# Designing a minibinder against PagL

The target was lipid A 3-O-deacylase (PagL) from Rhodobacterales.

Target sequence: MLFRWVLTMNMLKKAALAVCLLVPSQLWAWDFMPDEIRVPLGSRHVNNQMDVDLNEINPGFALTWNGGWADITAGSLRNSFHNTAPFITISRDFWEGEHCSLAGFVGTAHYPELSDTVQFQHNGWIPIGGLHSECGPFFVQAMPGRGLIGGPSGKAHSDVILVFGLTLDIGN

Starting binder sequence: SPEEEERRRQQDARAAVIFYIAYLMLRVFYNPSPKAEETFASFLDETLDYIANHDIDDPDALLAFLDDFKARQ

Here is the predicted structure of the unmutated complex.
């Protein structure tokens, strides 16, 4: 585990460097006023095999800045273990219909309760990612739960984690 | 405008590489294997080498690099 963790950390450092070098300079000129408010409300852990009851009432608050190249979302919600989990993600739409959109996102969340159950973490910050869909004032996110679990404790997991809530366009 | 369209093409090409990095990273996290890890490590090394030696503002060249790597997988 330690040898594999060190090897993985080197890959994550290279990934971070490559992403930073590829991010367009326009991202640094983003308007500080957010474009959207997100209100997470709940979640569903599909096929949960963890030894604990998972909290699926997840009130939260997040702000989204639309940057042309990609959107940045930062916020916090009450997590599956009844604790506060701040997060930040970058997302980009790859499909946009008349009433709905679909985006991919990657980012990180402070989720120390998973530090023994995920392979990759730093001071409680774990990688997150998945699909984000918005239809009118509603959003749904789908994240793989299985690949984020598998640390030293031998692991509990869900197959998919669904998060849902409301979006409010604040017209920036 | 033609300038805005070219800038968008440059941004889209960079985004494609970034999201492929994210895809390979999630593949390692979700279904770890020596092959998945080797692919991720190789793409990172080739991407950093590409950034160091080529113009990342040429969207056709950047996408050609990405497509060439995918074809070798």
């Amino acid at each position: 585990m330690l040898f594999r963790w060190v090897l993985t950390m080197n890959m994550l450092k290279k990934a971070a460097l490559a992403v930073c070098l590829l991010v367009p300079s326009q991202l640094w000129a983003w308007d500080f006023m957010p474009d959207e408010i997100r209100v997470p409300l709940g979640s569903r852990h599909v096929n949960n095999q963890m030894d604990v009851d998972l909290n699926e009432i997840n009130p939260g608050f997040a702000l989204t800045w639309n940057g042309g190249w990609a959107d940045i979302t930062a916020g916090s919600l009450r997590n599956s273990f009844h604790n506060t989990a701040p997060f930040i993600t970058i997302s980009r739409d790859f499909w946009e219909g008349e009433h709905c959109s679909l985006a991919g996102f990657v980012g990180t969340a402070h989720y120390p309760e998973l530090s023994d159950t995920v392979q990759f973490q730093h001071n409680g910050w774990i990688p997150i990612g998945g699909l984000h869909s918005e239809c009118g004032p509603f959003f749904v996110q789908a994240m793989p739960g299985r690949g984020l679990i598998g640390g030293p404790s031998g692991k509990a997991h869900s197959d998919v984690i669904l998060v849902f809530g409301l979006t409010l366009d604040i017209g920036n | 405008s033609p300038e805005e369209e070219e800038r968008r093409r440059q941004q889209d090409a960079r985004a494609a590489v970034i999201f492929y990095i994210a895809y390979l990273m999630l593949r390692v996290f979700y279904n770890p294997s020596p092959k998945a890890e080797e692919t991720f490590a190789s793409f990172l090394d080739e991407t950093l080498d590409y950034i160091a030696n080529h113009d990342i503002d040429d969207p056709d060249a950047l996408l050609a690099f990405l497509d060439d790597f995918k074809a070798r997988q």

All structures and binding outcomes here were computed predictions, not laboratory measurements.

## The end of helix 1 and the binder's loops

When V28A was introduced into the starting design, predicted binding was essentially unchanged, and the edit was not kept. Binder V28, late in helix 1, had rested against target F120. The variant could not be placed reliably, so the alanine's contacts were uncertain.

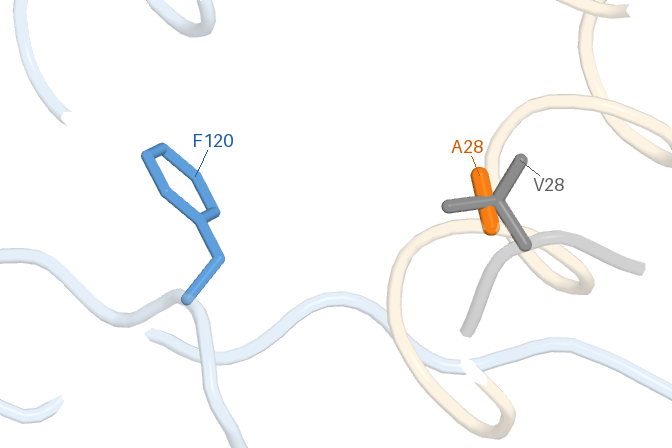
V28A beside target F120, with the old side chain gray, the new one orange and the target blue. The close-ups each come from a single predicted structure, whose polar contacts are dashed; the discussion ignores those that don't recur across predictions.

For N31F, the predicted binding outlook was positive, and the variant became the running best. Neither residue at this loop position held a steady target contact. Elsewhere, binder F19 traded target G104 for A70 and S91, binder I21 reached target V19, and binder Q11 left target W69. The benefit may therefore have been indirect.

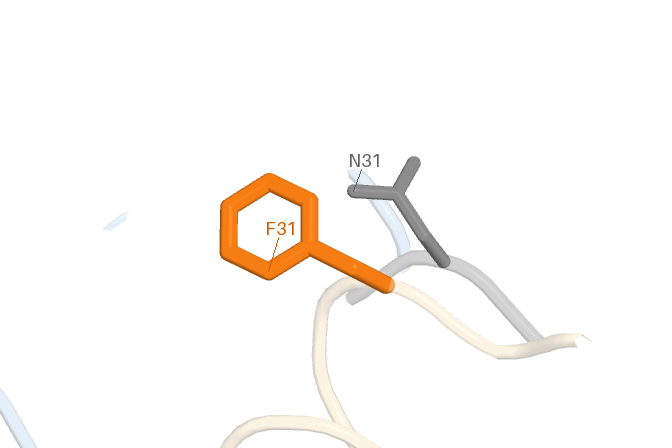
N31F, with no target residue near enough to draw.

Tried again with F31 present, V28A seemed in the prediction to bind more strongly than the running best, and was kept. Alanine still touched target F120, while binder M25, L26 and F29 gained contacts with target P127, I128 and V118, respectively. Binder F19 lost target A70 and S91. The smaller side chain may have let this end of the helix settle closer, though its benefit depended on the background.

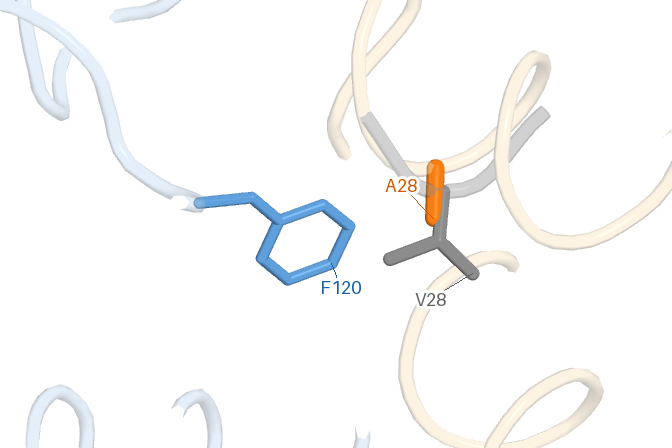
V28A beside target F120.

The binder bearing I56R was predicted to perform like the running best, so I56 stayed. This loop isoleucine had only grazed target L21. Arginine formed a hydrogen bond to that residue's backbone, and binder Y30 formed one to the backbone of target G129, but the added bonds brought no clear advantage.

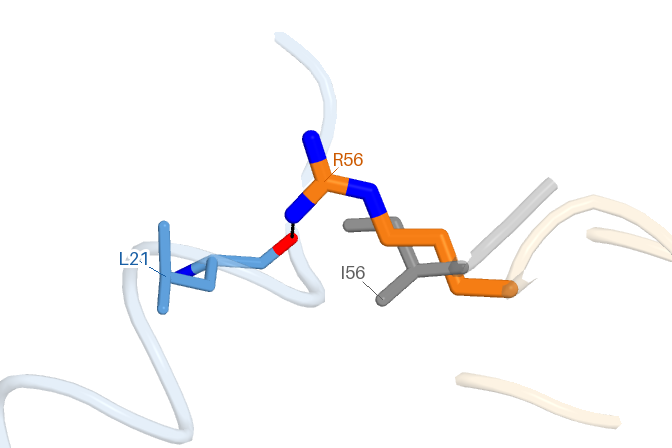
I56R beside target L21.

## Helix 1 against the target's strands and loops

When Y30F was introduced, predicted binding was greatly weakened, and the edit was dropped. Binder Y30 had lain against target P144 and R146, whereas the variant had no dependable placement. Since phenylalanine lacks only the hydroxyl, that group probably helped to position the binder.

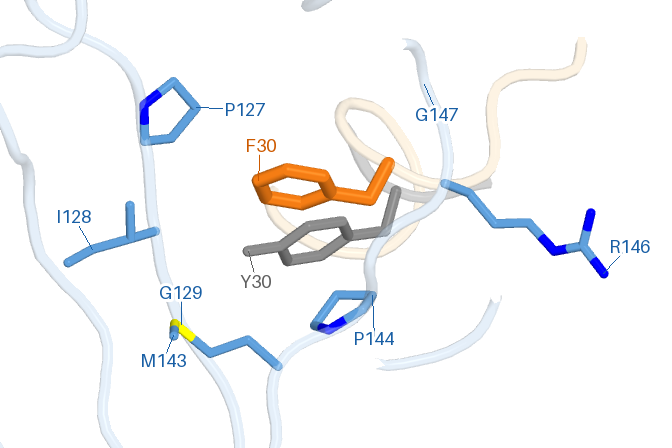
Y30F among target residues including P127, G129, P144 and R146.

A22R had a strongly negative predicted outlook and was rejected. Binder A22 had sat against V106 on a target strand. A long, charged side chain plausibly did not fit this nonpolar spot, although the modelled complex was too uncertain to show that.

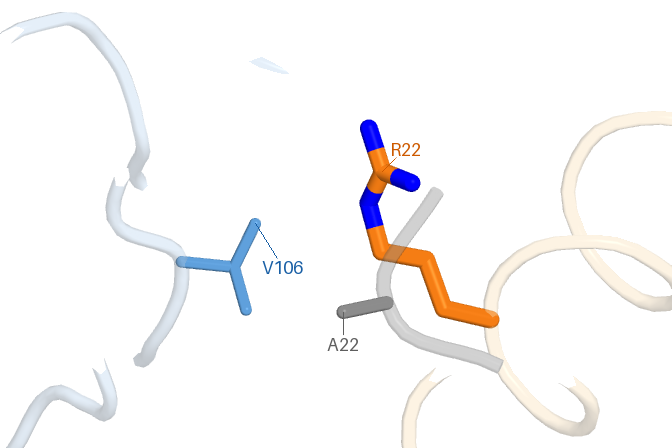
A22R beside target V106.

The F19H variant was expected to bind less strongly than the running best, and F19 stayed. The phenyl ring had leaned on target R92, which histidine hardly reached, and binder L26 lost target I128. A smaller, more polar ring presumably covered the arginine's long side chain less well.

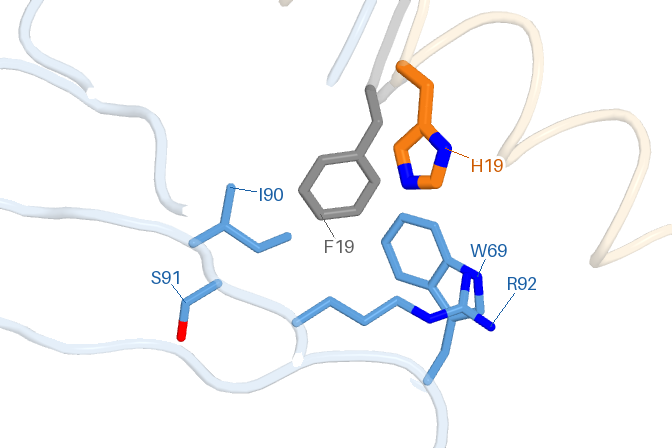
F19H with target W69, I90, S91 and R92.

The binder bearing F29Q was predicted to outperform the running best by a wide margin, and replaced it. Binder F29 had touched target V118, F120, I126, P127, G147 and L148. Glutamine kept V118, F120 and P127 and added hydrogen bonds to the target backbone at Q119 and F120. Binder Y30 also bonded to the backbone of target P127, and binder F19 gained target I90 and S91, while binder F31 left target R146. Satisfying backbone polar groups apparently mattered more here than broad nonpolar coverage.

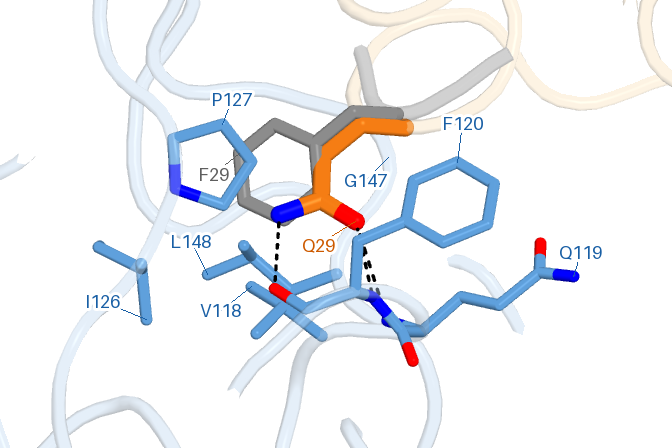
F29Q among target residues including V118, Q119, F120 and P127.

When Y30L was introduced into this new running best, predicted binding fell sharply, so Y30 remained. Tyrosine had bonded to target P127 and contacted target P144, R146 and L148. The variant's position could not be established, but leucine offers neither ring nor hydroxyl. Together with Y30F, this suggested that nonpolar bulk alone was insufficient.

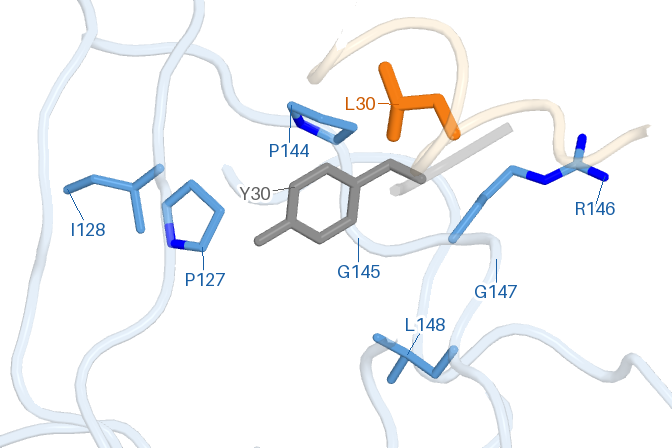
Y30L overlaid on the earlier design's pose, near target P127, P144, R146 and L148.

## Contacts along both binder helices

The predicted outlook for I51L was neutral, and the edit was not adopted. Both isomers, on helix 2, met target L21 and L22, suggesting that this nonpolar patch accepted either shape. Binder R14 and F31 gained contacts with target L22 and R146, respectively, while binder F40 lost target A15.

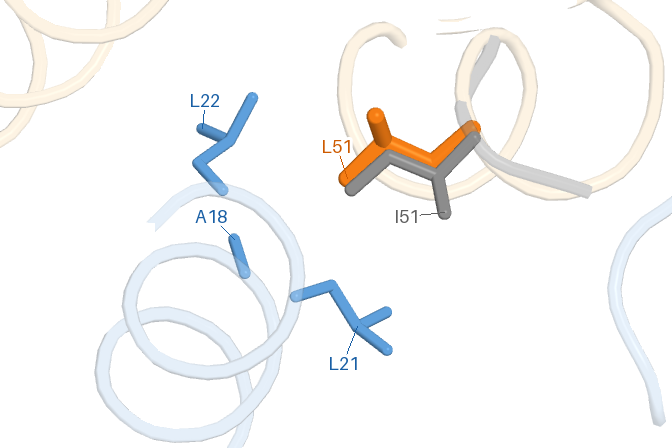
I51L with target A18, L21 and L22.

The Q11A variant seemed, as modelled, to bind about as strongly as the running best, and was set aside. Binder Q11, early in helix 1, had touched target P24 and W69. Alanine kept W69 and met target L27 in place of P24, so the amide appeared dispensable.

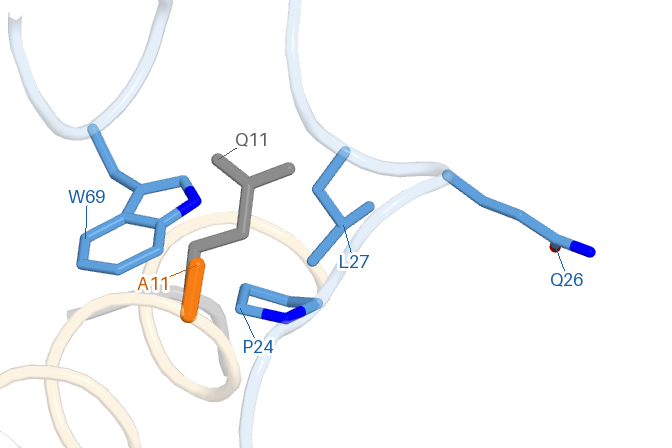
Q11A with target P24, Q26, L27 and W69.

The binder bearing A28F was predicted to underperform the running best, and A28 stayed. Alanine had touched only target F120, while phenylalanine also reached target M11 and Q119. Among other shifts, binder E37 exchanged its hydrogen bond to target Q119 for a salt bridge with target R4, and binder F31 lost target P144. The ring probably disturbed the surrounding fit despite its wider reach.

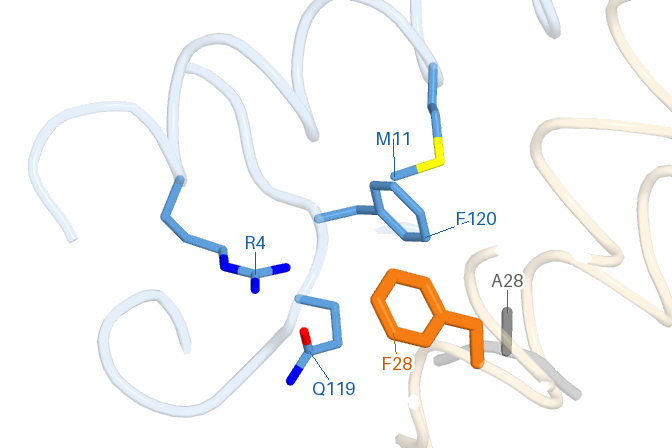
A28F with target R4, M11, Q119 and F120.

When A41V was introduced into helix 2, predicted binding hardly moved, and the running best stood. Both side chains contacted target M11. There seemed to be room for valine's extra bulk, but no reward for it.

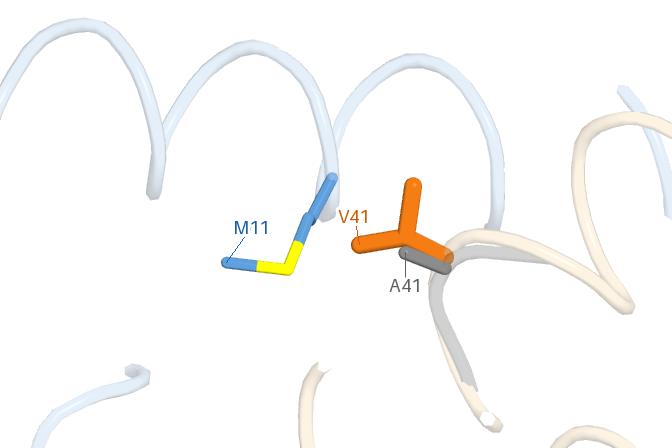
A41V beside target M11.

For Q11N, the predicted binding outlook was neutral, and Q11 remained. Asparagine preserved the contacts with target P24 and W69 and added a hydrogen bond to W69 involving backbone atoms. As with alanine, the position appeared tolerant.

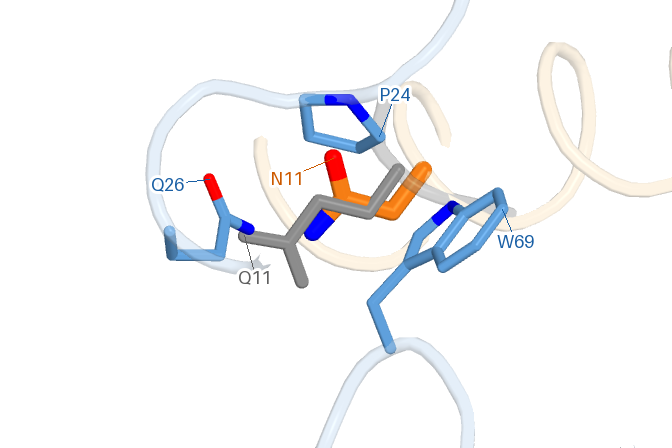
Q11N with target P24, Q26 and W69.

The Q29Y variant was expected to bind far less strongly than the running best, and was discarded. Tyrosine touched target V118, F120, P127 and L148 but lacked glutamine's bonds to the target backbone. Binder I21, M25 and L26 also lost target V19, F120 and I128, respectively. With both phenylalanine and tyrosine faring far worse than glutamine, the site seemed to prefer a flexible amide to a ring.

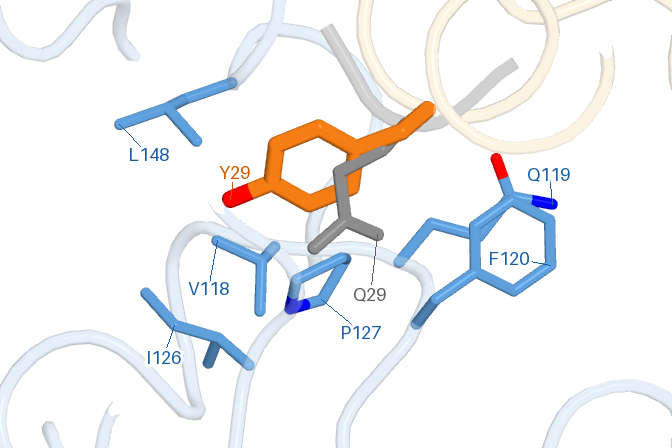
Q29Y among target residues including V118, Q119, F120, P127 and L148.

The binder bearing D45Q was predicted to perform like the running best, which was retained. On helix 2, a salt bridge to target K14 became a hydrogen bond to the same lysine. A neutral polar partner apparently sufficed.

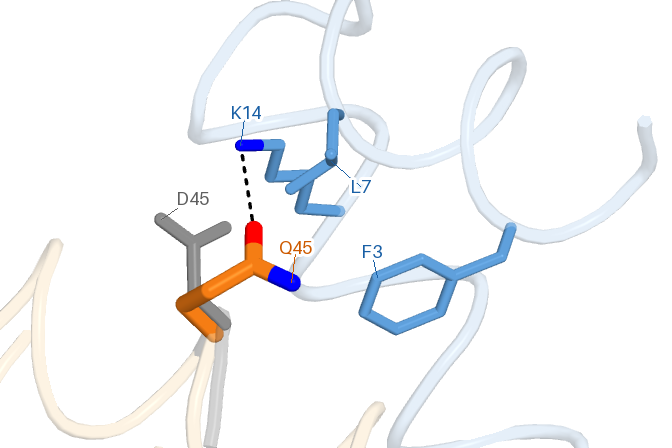
D45Q with target F3, L7 and K14.

## The whole interface

The best design carried V28A/F29Q/N31F. It was predicted to bind far better than the start, and its interface was modelled with confidence.

Final binder sequence: SPEEEERRRQQDARAAVIFYIAYLMLRAQYFPSPKAEETFASFLDETLDYIANHDIDDPDALLAFLDDFKARQ

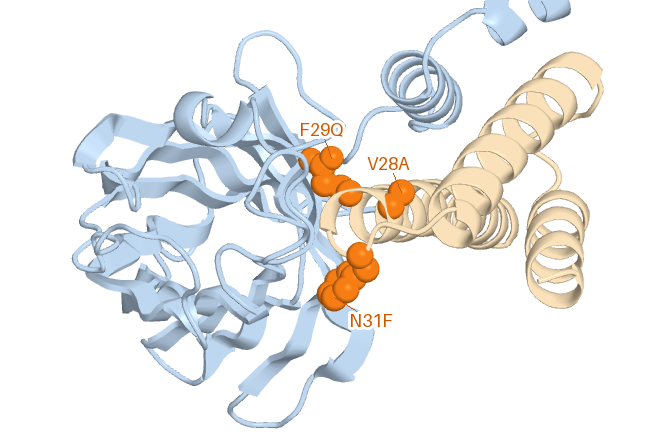
The final complex, with the target pale blue, the binder pale orange and the changed side chains as orange spheres.

The predictions favored a binder anchored by the end of helix 1, with glutamine at 29 bonding to the backbone of target Q119 and F120, and tyrosine at 30 bonding to that of target P127. They also favored alanine at binder position 22, phenylalanine at 19 and 31, and, once F31 was present, alanine at 28.

Helix 2 supplied nonpolar contacts along the target helix from M11 to L22, plus a polar partner for target K14. The substitutions tried at binder positions 11, 41, 45, 51 and 56 made little difference. The predictions argued against losing the hydroxyl at binder position 30, and against aromatic rings at 28 or 29, arginine at 22 and histidine at 19.